The target is a YlbF family regulator from a Tissierellia bacterium.

Target sequence: MSNPYDKARELARSIKESDAYQKFMEQKKLIDEDPETKTMLSDFQKRQYELQLKQMNEEELSEEDSKKLQELFQILSLNNKASDYLAAEYQFGLMMQEISKTLSDIIDE

Starting nanobody, numbered sequentially rather than by an antibody scheme: QVQLVESGGGLVQAGGSLRLSCAASGIPSPFYGMAWYRQDPGKQRALVARIYFNGKTSYDDSVKGRFTISRDNAKNTVHLQMNSLKPEDTAVYYCNAIDYKGLEDYWGQGTQVTVSS

Modelled complex:
Amino acid sequence: MSNPYDKARELARSIKESDAYQKFMEQKKLIDEDPETKTMLSDFQKRQYELQLKQMNEEELSEEDSKKLQELFQILSLNNKASDYLAAEYQFGLMMQEISKTLSDIIDE
Amino acid sequence: QVQLVESGGGLVQAGGSLRLSCAASGIPSPFYGMAWYRQDPGKQRALVARIYFNGKTSYDDSVKGRFTISRDNAKNTVHLQMNSLKPEDTAVYYCNAIDYKGLEDYWGQGTQVTVSS
Repeated sequence: MSNPYDKARELARSIKESDAYQKFMEQKKLIDEDPETKTMLSDFQKRQYELQLKQMNEEELSEEDSKKLQELFQILSLNNKASDYLAAEYQFGLMMQEISKTLSDIIDE
Repeated sequence: QVQLVESGGGLVQAGGSLRLSCAASGIPSPFYGMAWYRQDPGKQRALVARIYFNGKTSYDDSVKGRFTISRDNAKNTVHLQMNSLKPEDTAVYYCNAIDYKGLEDYWGQGTQVTVSS
């Protein structure tokens, strides 16, 4: 009978073998080779995380911060490398969210 | 607080057209995509059409060539142009939006589309 820790390692291997993970890692590698685009994506992700923290703390969200985030996202959407990265990140995130929900359901039920 | 408000539903004869609109407000972060779903009584909501942040679209096979989804970037509005309507298209249609992280779905209240023979 395998234990949860062995199964967790098997799950991690399965994630790494998935199409979503491999496509995301490929796009991440391409972005690492483009410092200008990487800087824009990093700035966007940092701003998104800051906004998420405010939502979790029930703080009011600045209209200016939200507008800046929307504008940066529009710029990234027009950049082919950034757009491909964001699409791959989204698909990988869907898989990880589904896995995380399965694990968290045993606690919340 | 995000709100999605649908409009444009109603009664139309078979072969007719309707244009559904969905306006989004109170948006703190970008949407990865916006979509239209339909719901028949006693069934799960089913995807009809989706438009992603990069303009890419996806359609259910039953509506390809008849329905067109589009987005007005300046107004945070998505539209569904419904042509050559059939009685089978009768359903409640819902606007859906997915935030950038894909973790949150937002839904409108729905709009009735009724196609008479």

Both the target–binder structures and the binding outcomes described here are computed predictions, not measurements.

The first trial, Y32I in the binder's CDR1, ranks worse than the starting design. Tyr32 packs against the target's Tyr90, whereas the isoleucine variant has no reliable pose. A shorter, branched side chain may be a poor substitute for one aromatic ring meeting another.

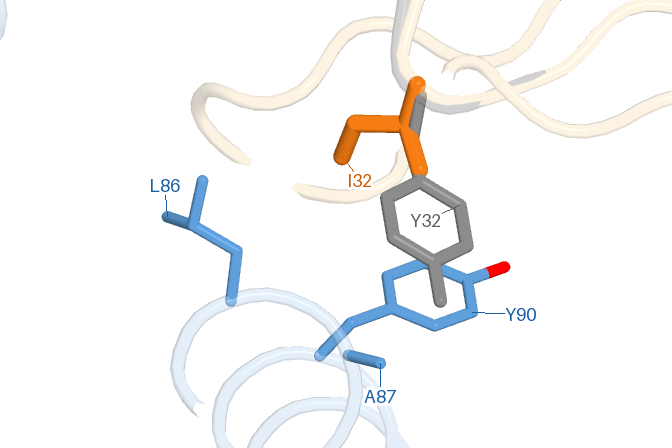
Y32I laid onto the earlier pose near target Leu86, Ala87 and Tyr90, with the old side chain gray, the new one orange and target residues blue. Throughout, dashed lines are the polar contacts of just the one model drawn; the description keeps to bonds found in a majority of the models.

Y52T in CDR2 and G102F in CDR3 together underperform in silico. Tyr52 has no consistent contact with the target, and Gly102 only grazes its Gln97. The variant cannot be placed with confidence, and neither replacement can be blamed individually.

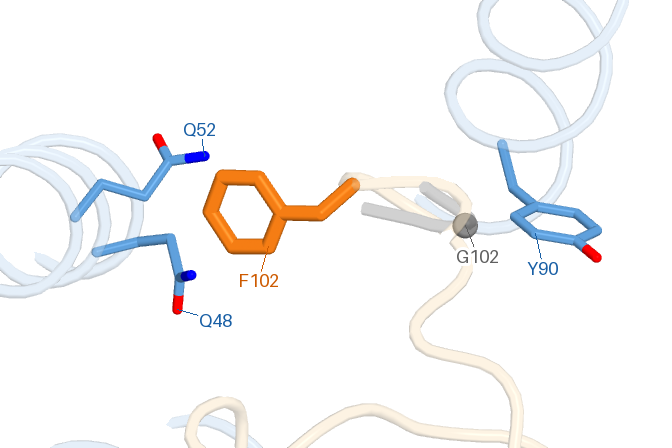
G102F laid onto the earlier pose near target Gln48, Gln52 and Tyr90.

With N54S, in CDR2, predicted affinity falls. Asn54 makes only glancing contact with the target's Ser83, which hardly explains why serine leaves the pose uncertain.

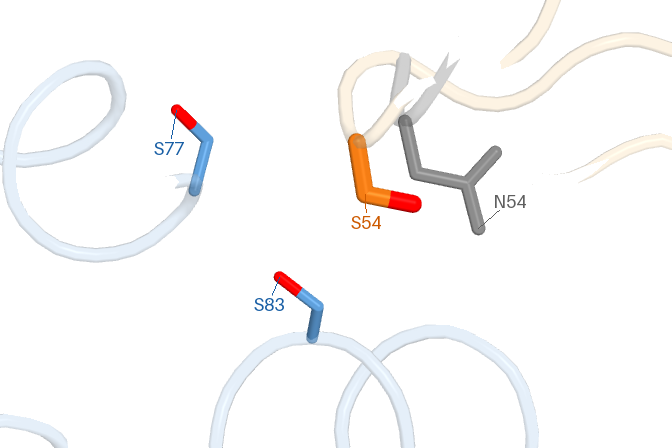
N54S beside target Ser77 and Ser83.

P30V, in CDR1, is predicted to be harmful. Pro30 nestles against the target's Phe44, Leu69, Gln70 and Phe73, while valine yields no dependable pose. Since valine is similarly small and nonpolar, proline's ring shape or its restraint of the backbone may be what matters.

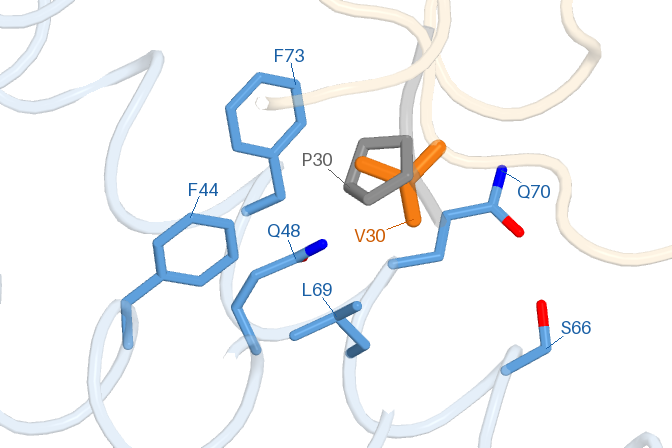
P30V among target Phe44, Leu69, Gln70 and Phe73.

Combining P28I in CDR1 with G102F outperforms the start in silico. Ile28 keeps proline's packing on the target's Leu61 and its backbone hydrogen bond to Ser66. Phe102 lies against the target's Gln55, where glycine had no side chain to offer, and binder Ile27 gains packing on target Gln70. The added surface plausibly helps, though the credit belongs to the pair. This becomes the working design.

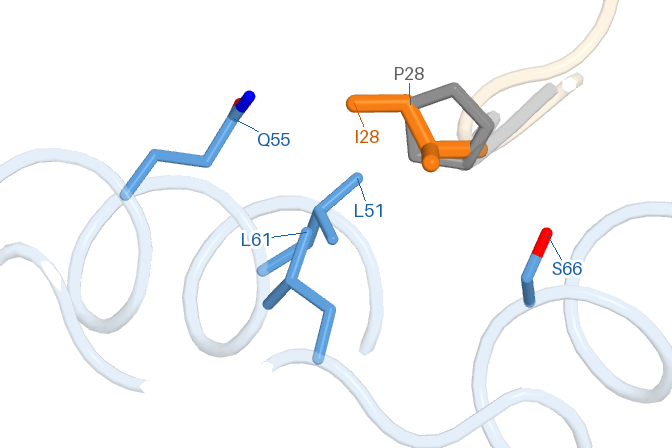
P28I near target Leu51, Gln55, Leu61 and Ser66.

Tried on this new background, N54S ranks far worse. Asn54 just brushes the target's Ser77 and Ser83, and serine again gives no trustworthy pose. The amide may have a polar or loop-shaping role that these light contacts do not reveal.

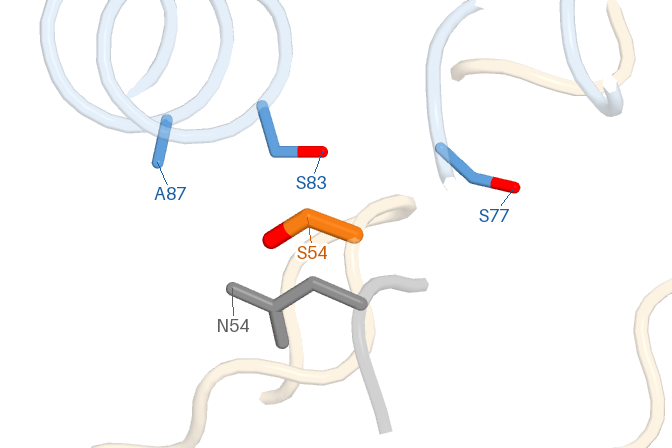
N54S near target Ser77, Ser83 and Ala87.

Predicted affinity rises with K101F and L103I, both in CDR3. Lys101 packs on the target's Gln48; phenylalanine extends that contact to Leu51 and Gln52, and a flat ring could well suit this uncharged patch of helix. Ile103 covers the same target residues as leucine: Tyr90, Gly93, Leu94 and Gln97. Meanwhile, binder Phe102 gains a backbone hydrogen bond with target Gln97, and binder Tyr32 loses touch with target Ala87. Both replacements join the working design, their contributions unseparated.

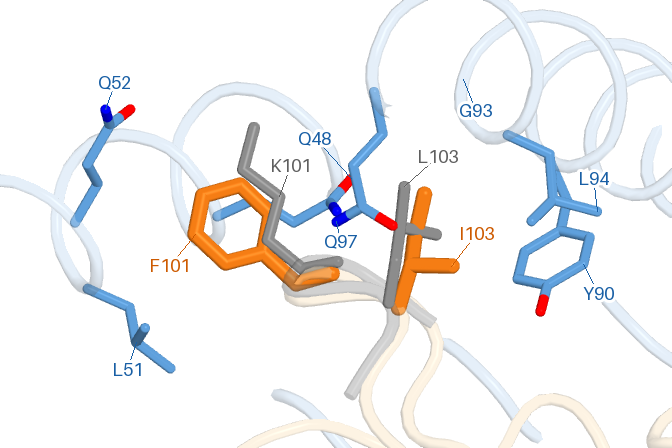
K101F and L103I with target Gln48, Leu51, Gln52, Tyr90, Leu94 and Gln97.

P30F underperforms badly in silico. The larger ring retains the target's Leu69, Gln70 and Phe73 but loses Phe44. Binder Ile28 now packs on target Ser66 and Gln70, but Ile27 gives up its own contacts with them, and Asn54 loses a hydrogen bond it has by now formed with target Ser83. As with valine, the loop seems to miss proline's particular geometry.

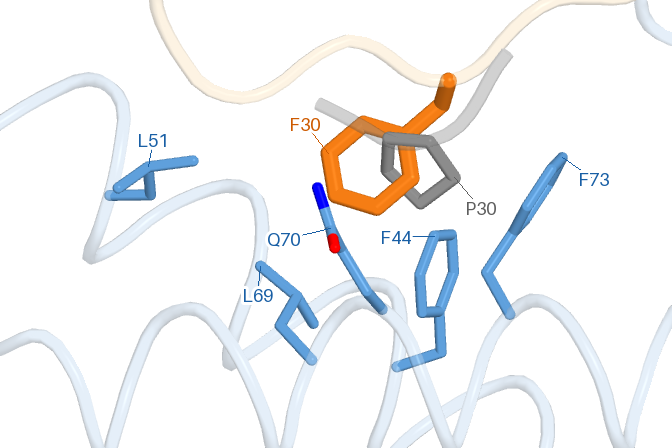
P30F against target Phe44, Leu69, Gln70 and Phe73.

The CDR3 pair Y100F and F101N is predicted to be very harmful. Tyr100 packs on the target's Phe44, Gln48, Phe73, Leu86 and Tyr90, and hydrogen-bonds to Glu89 and the backbone of Leu86. Phenylalanine, lacking the hydroxyl, loses both bonds and keeps only the packing on Phe73 and Leu86. Next door, the smaller Asn101 holds target Gln52 but lets go of Gln48 and Leu51. Either loss could account for the result.

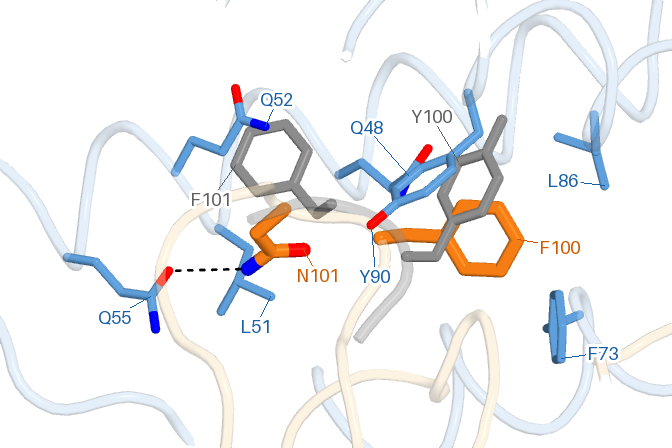
Y100F and F101N near target Gln48, Leu51, Gln52, Phe73, Leu86 and Tyr90.

F53N, in CDR2, sends predicted affinity sharply down. Phe53 spans the target's Phe73, Ser77, Ser83, Leu86 and Ala87, while asparagine reaches only Phe73. The binder shifts, bringing its Arg50 against target Tyr90 and Leu94 but pulling its Ile27 and Pro30 off target Gln70. A small polar amide appears unable to fill this largely nonpolar site.

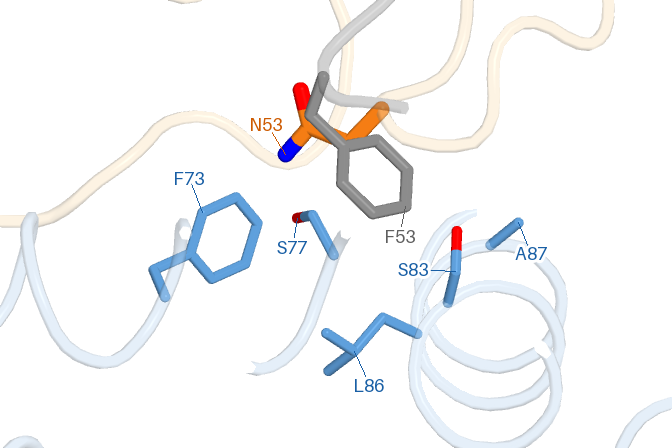
F53N facing target Phe73, Ser77, Ser83, Leu86 and Ala87.

I27R, in CDR1, ranks much worse than the working design. Ile27 packs on the target's Gln70 and forms a backbone hydrogen bond with Ser66; with arginine, no pose is convincing. Arginine could in principle keep a backbone bond, so its length or charge is the likelier problem.

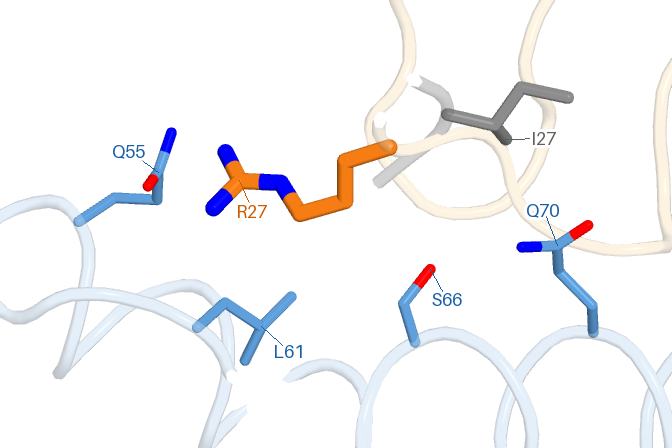
I27R laid onto the earlier pose near target Leu61, Ser66 and Gln70.

Making F53I together with I98V in CDR3 lowers predicted affinity. Ile53 touches the same target residues as phenylalanine, and Val98 stays on the target's Tyr90. Elsewhere, binder Tyr32 and Arg50 gain hydrogen bonds to target Glu89 and Tyr90, respectively, while the binder's Ile27, Ile28 and Asn54 lose their holds on target Gln70, Leu51 and Ser83. Smaller side chains may fit less snugly even when their neighbors are unchanged.

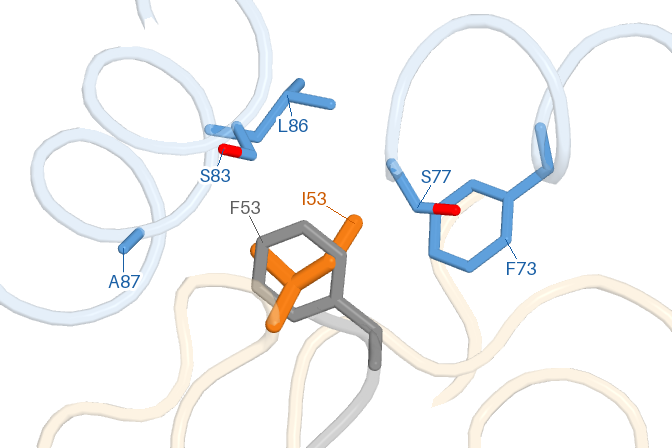
F53I facing target Phe73, Ser77, Ser83, Leu86 and Ala87.

I98V paired with I103L underperforms by a wide margin in silico. Val98 keeps the target's Tyr90, adding a backbone hydrogen bond there and packing on Leu94. Leu103 stays on target Tyr90 and Gly93 but loses Leu94, and trades packing on Gln97 for a backbone hydrogen bond. The pose moves, and binder Ile27 and Ile28 part from target Ser66, Gln70 and Leu51. The new bonds apparently do not make up for the disturbance to CDR1.

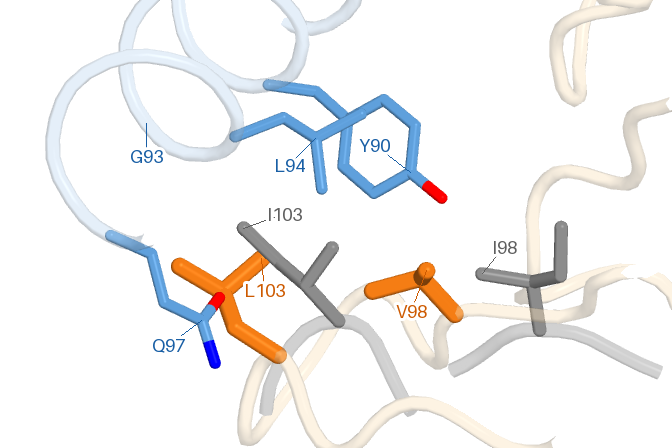
I98V and I103L by target Tyr90, Gly93, Leu94 and Gln97.

For P30Q, the prediction is a steep fall in affinity. Proline's packing on the target's Phe44, Leu69, Gln70 and Phe73 gives way to an unresolved pose. Glutamine, like valine and phenylalanine, lacks the backbone-locking ring, and it also brings a polar group to a mostly hydrophobic patch.

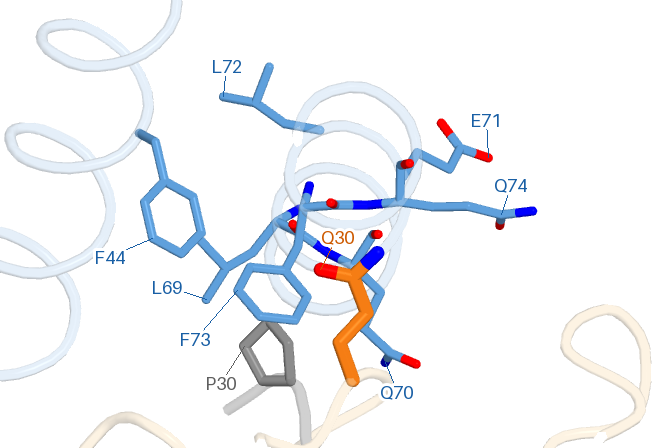
P30Q laid onto the earlier pose among target Phe44, Leu69, Gln70 and Phe73.

F101R is predicted to do considerable harm. In place of phenylalanine's packing on the target's Gln48, Leu51 and Gln52, arginine merely skims Gln48 and Glu89, with no salt bridge evident. Binder Ile28 and Phe102 also lose target Leu51, suggesting that the ring supports a shared hydrophobic cluster. That would fit the earlier results with lysine and asparagine.

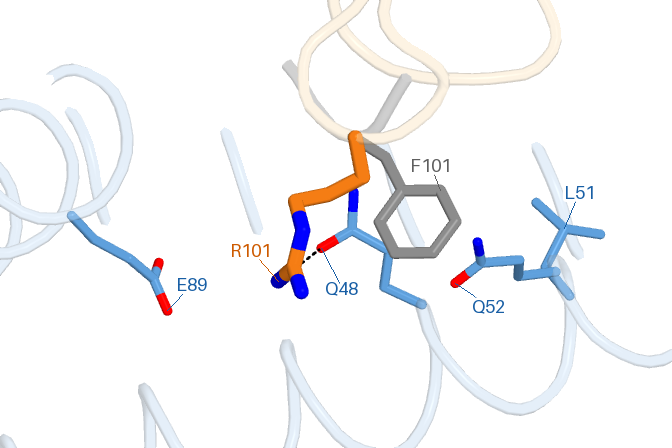
F101R near target Gln48, Leu51, Gln52 and Glu89.

The CDR1 replacements I28V and Y32N rank far worse together. Ile28 rests on the target's Leu51 and Leu61, and Tyr32 on its Tyr90; the variant has no credible pose. Both changes remove packing surface, but their effects cannot be told apart.

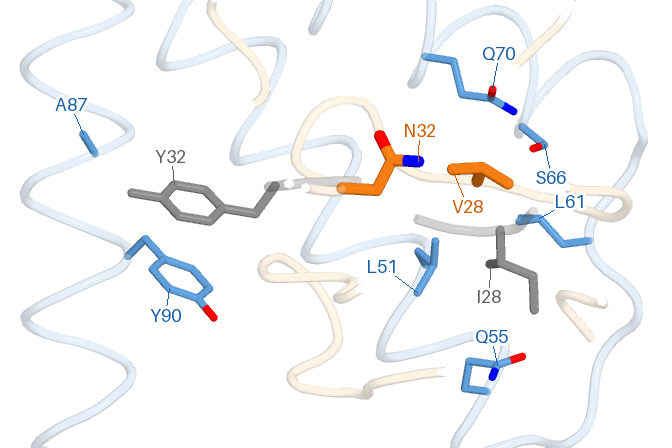
I28V and Y32N laid onto the earlier pose near target Leu51, Leu61 and Tyr90.

With Y32I and the CDR3 replacement E104R, predicted affinity drops markedly. Tyr32 packs on the target's Tyr90, Glu104 has no lasting target contact, and the variant's placement is uncertain. Y32I was unfavorable alone, so this says little about the charge reversal.

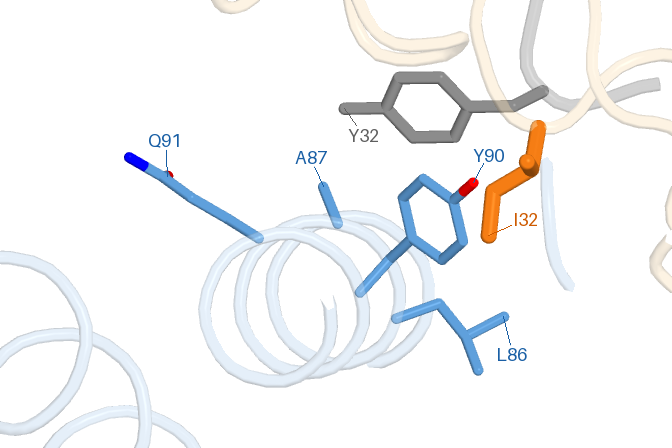
Y32I near target Leu86, Ala87, Tyr90 and Gln91.

I103K is predicted to be helpful. Lysine packs on the target's Tyr90, Gly93, Leu94 and Gln97 just as isoleucine does, while binder Phe102 loses its backbone hydrogen bond with Gln97. These contacts do not explain the gain, although lysine's hydrocarbon stem could preserve the packing while its charged tip stays in water. The working design takes on Lys103.

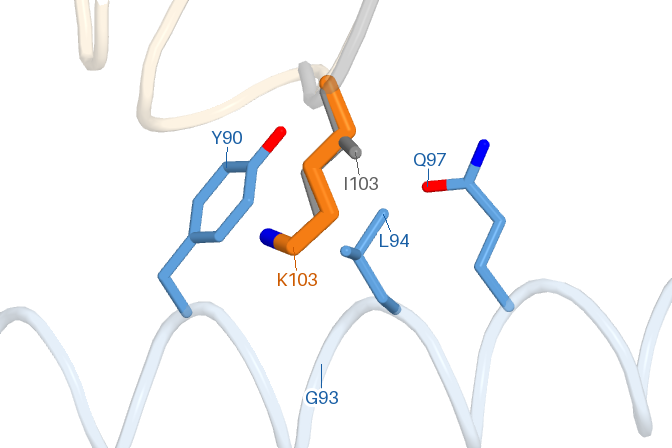
I103K along target Tyr90, Gly93, Leu94 and Gln97.

Y32I combined with F53N ranks far worse. The replacements remove the rings that meet the target's Tyr90 and its patch around Phe73 and Leu86, and no reliable pose emerges. This agrees with how each fared alone.

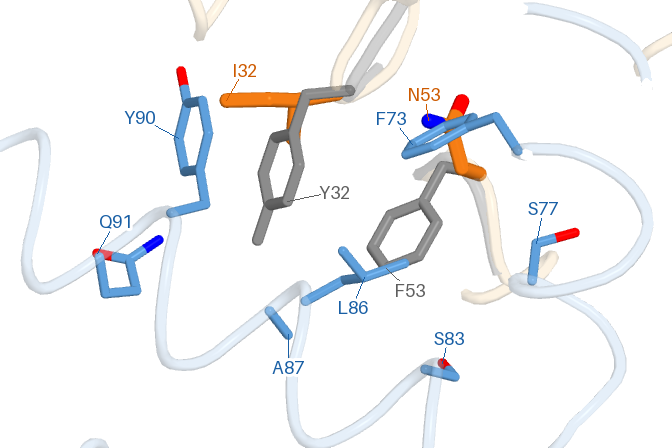
Y32I and F53N laid onto the earlier pose near target Phe73, Leu86, Ala87 and Tyr90.

The best design overall carries P28I, K101F, G102F and L103K. It ranks far better than the start, and its interface is predicted with confidence.

Final sequence: QVQLVESGGGLVQAGGSLRLSCAASGIISPFYGMAWYRQDPGKQRALVARIYFNGKTSYDDSVKGRFTISRDNAKNTVHLQMNSLKPEDTAVYYCNAIDYFFKEDYWGQGTQVTVSS

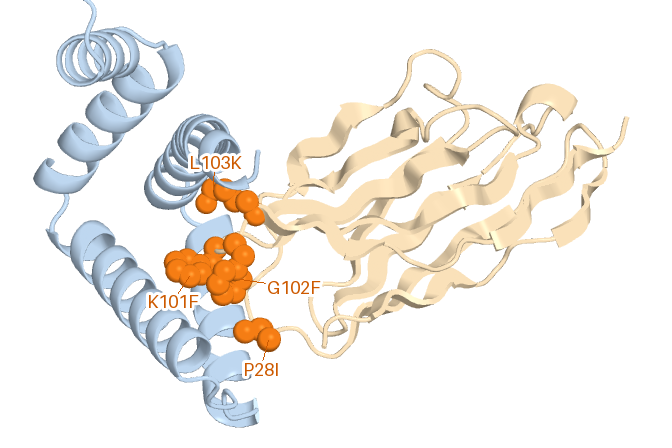
The whole final complex, with the target pale blue, the binder pale orange and side chains that differ from the start as orange spheres.

The predictions favor a binder that lays rings and other hydrophobic surfaces across this target's helices. Around target Phe73 and Leu86, they favor phenylalanine at binder position 53 and tyrosine at 100, which also hydrogen-bonds to target Glu89 and the Leu86 backbone. Proline at binder position 30 fits against target Leu69, Gln70 and Phe73. The target's Tyr90 is best met by the binder's Tyr32, Ile98 and Lys103, with the lysine continuing along target Gly93, Leu94 and Gln97.

On the patch formed by target Gln48, Leu51 and Gln55, the preferred binder residues are Ile28, Phe101 and Phe102, though each entered as part of a pair. Binder Ile27 holds target Ser66 and Gln70, and the framework's Asn73 and Asn76, never varied, meet target Gln74 and Gln70. Binder Asn54 is worth keeping despite its light contacts.

The predictions argue against replacing the binder's Pro30, shrinking its rings at 32 and 53, or putting arginine at 27 or 101. Charge is favored at 103, where the packing survives, but new hydrogen bonds do not rescue variants that give up packing elsewhere.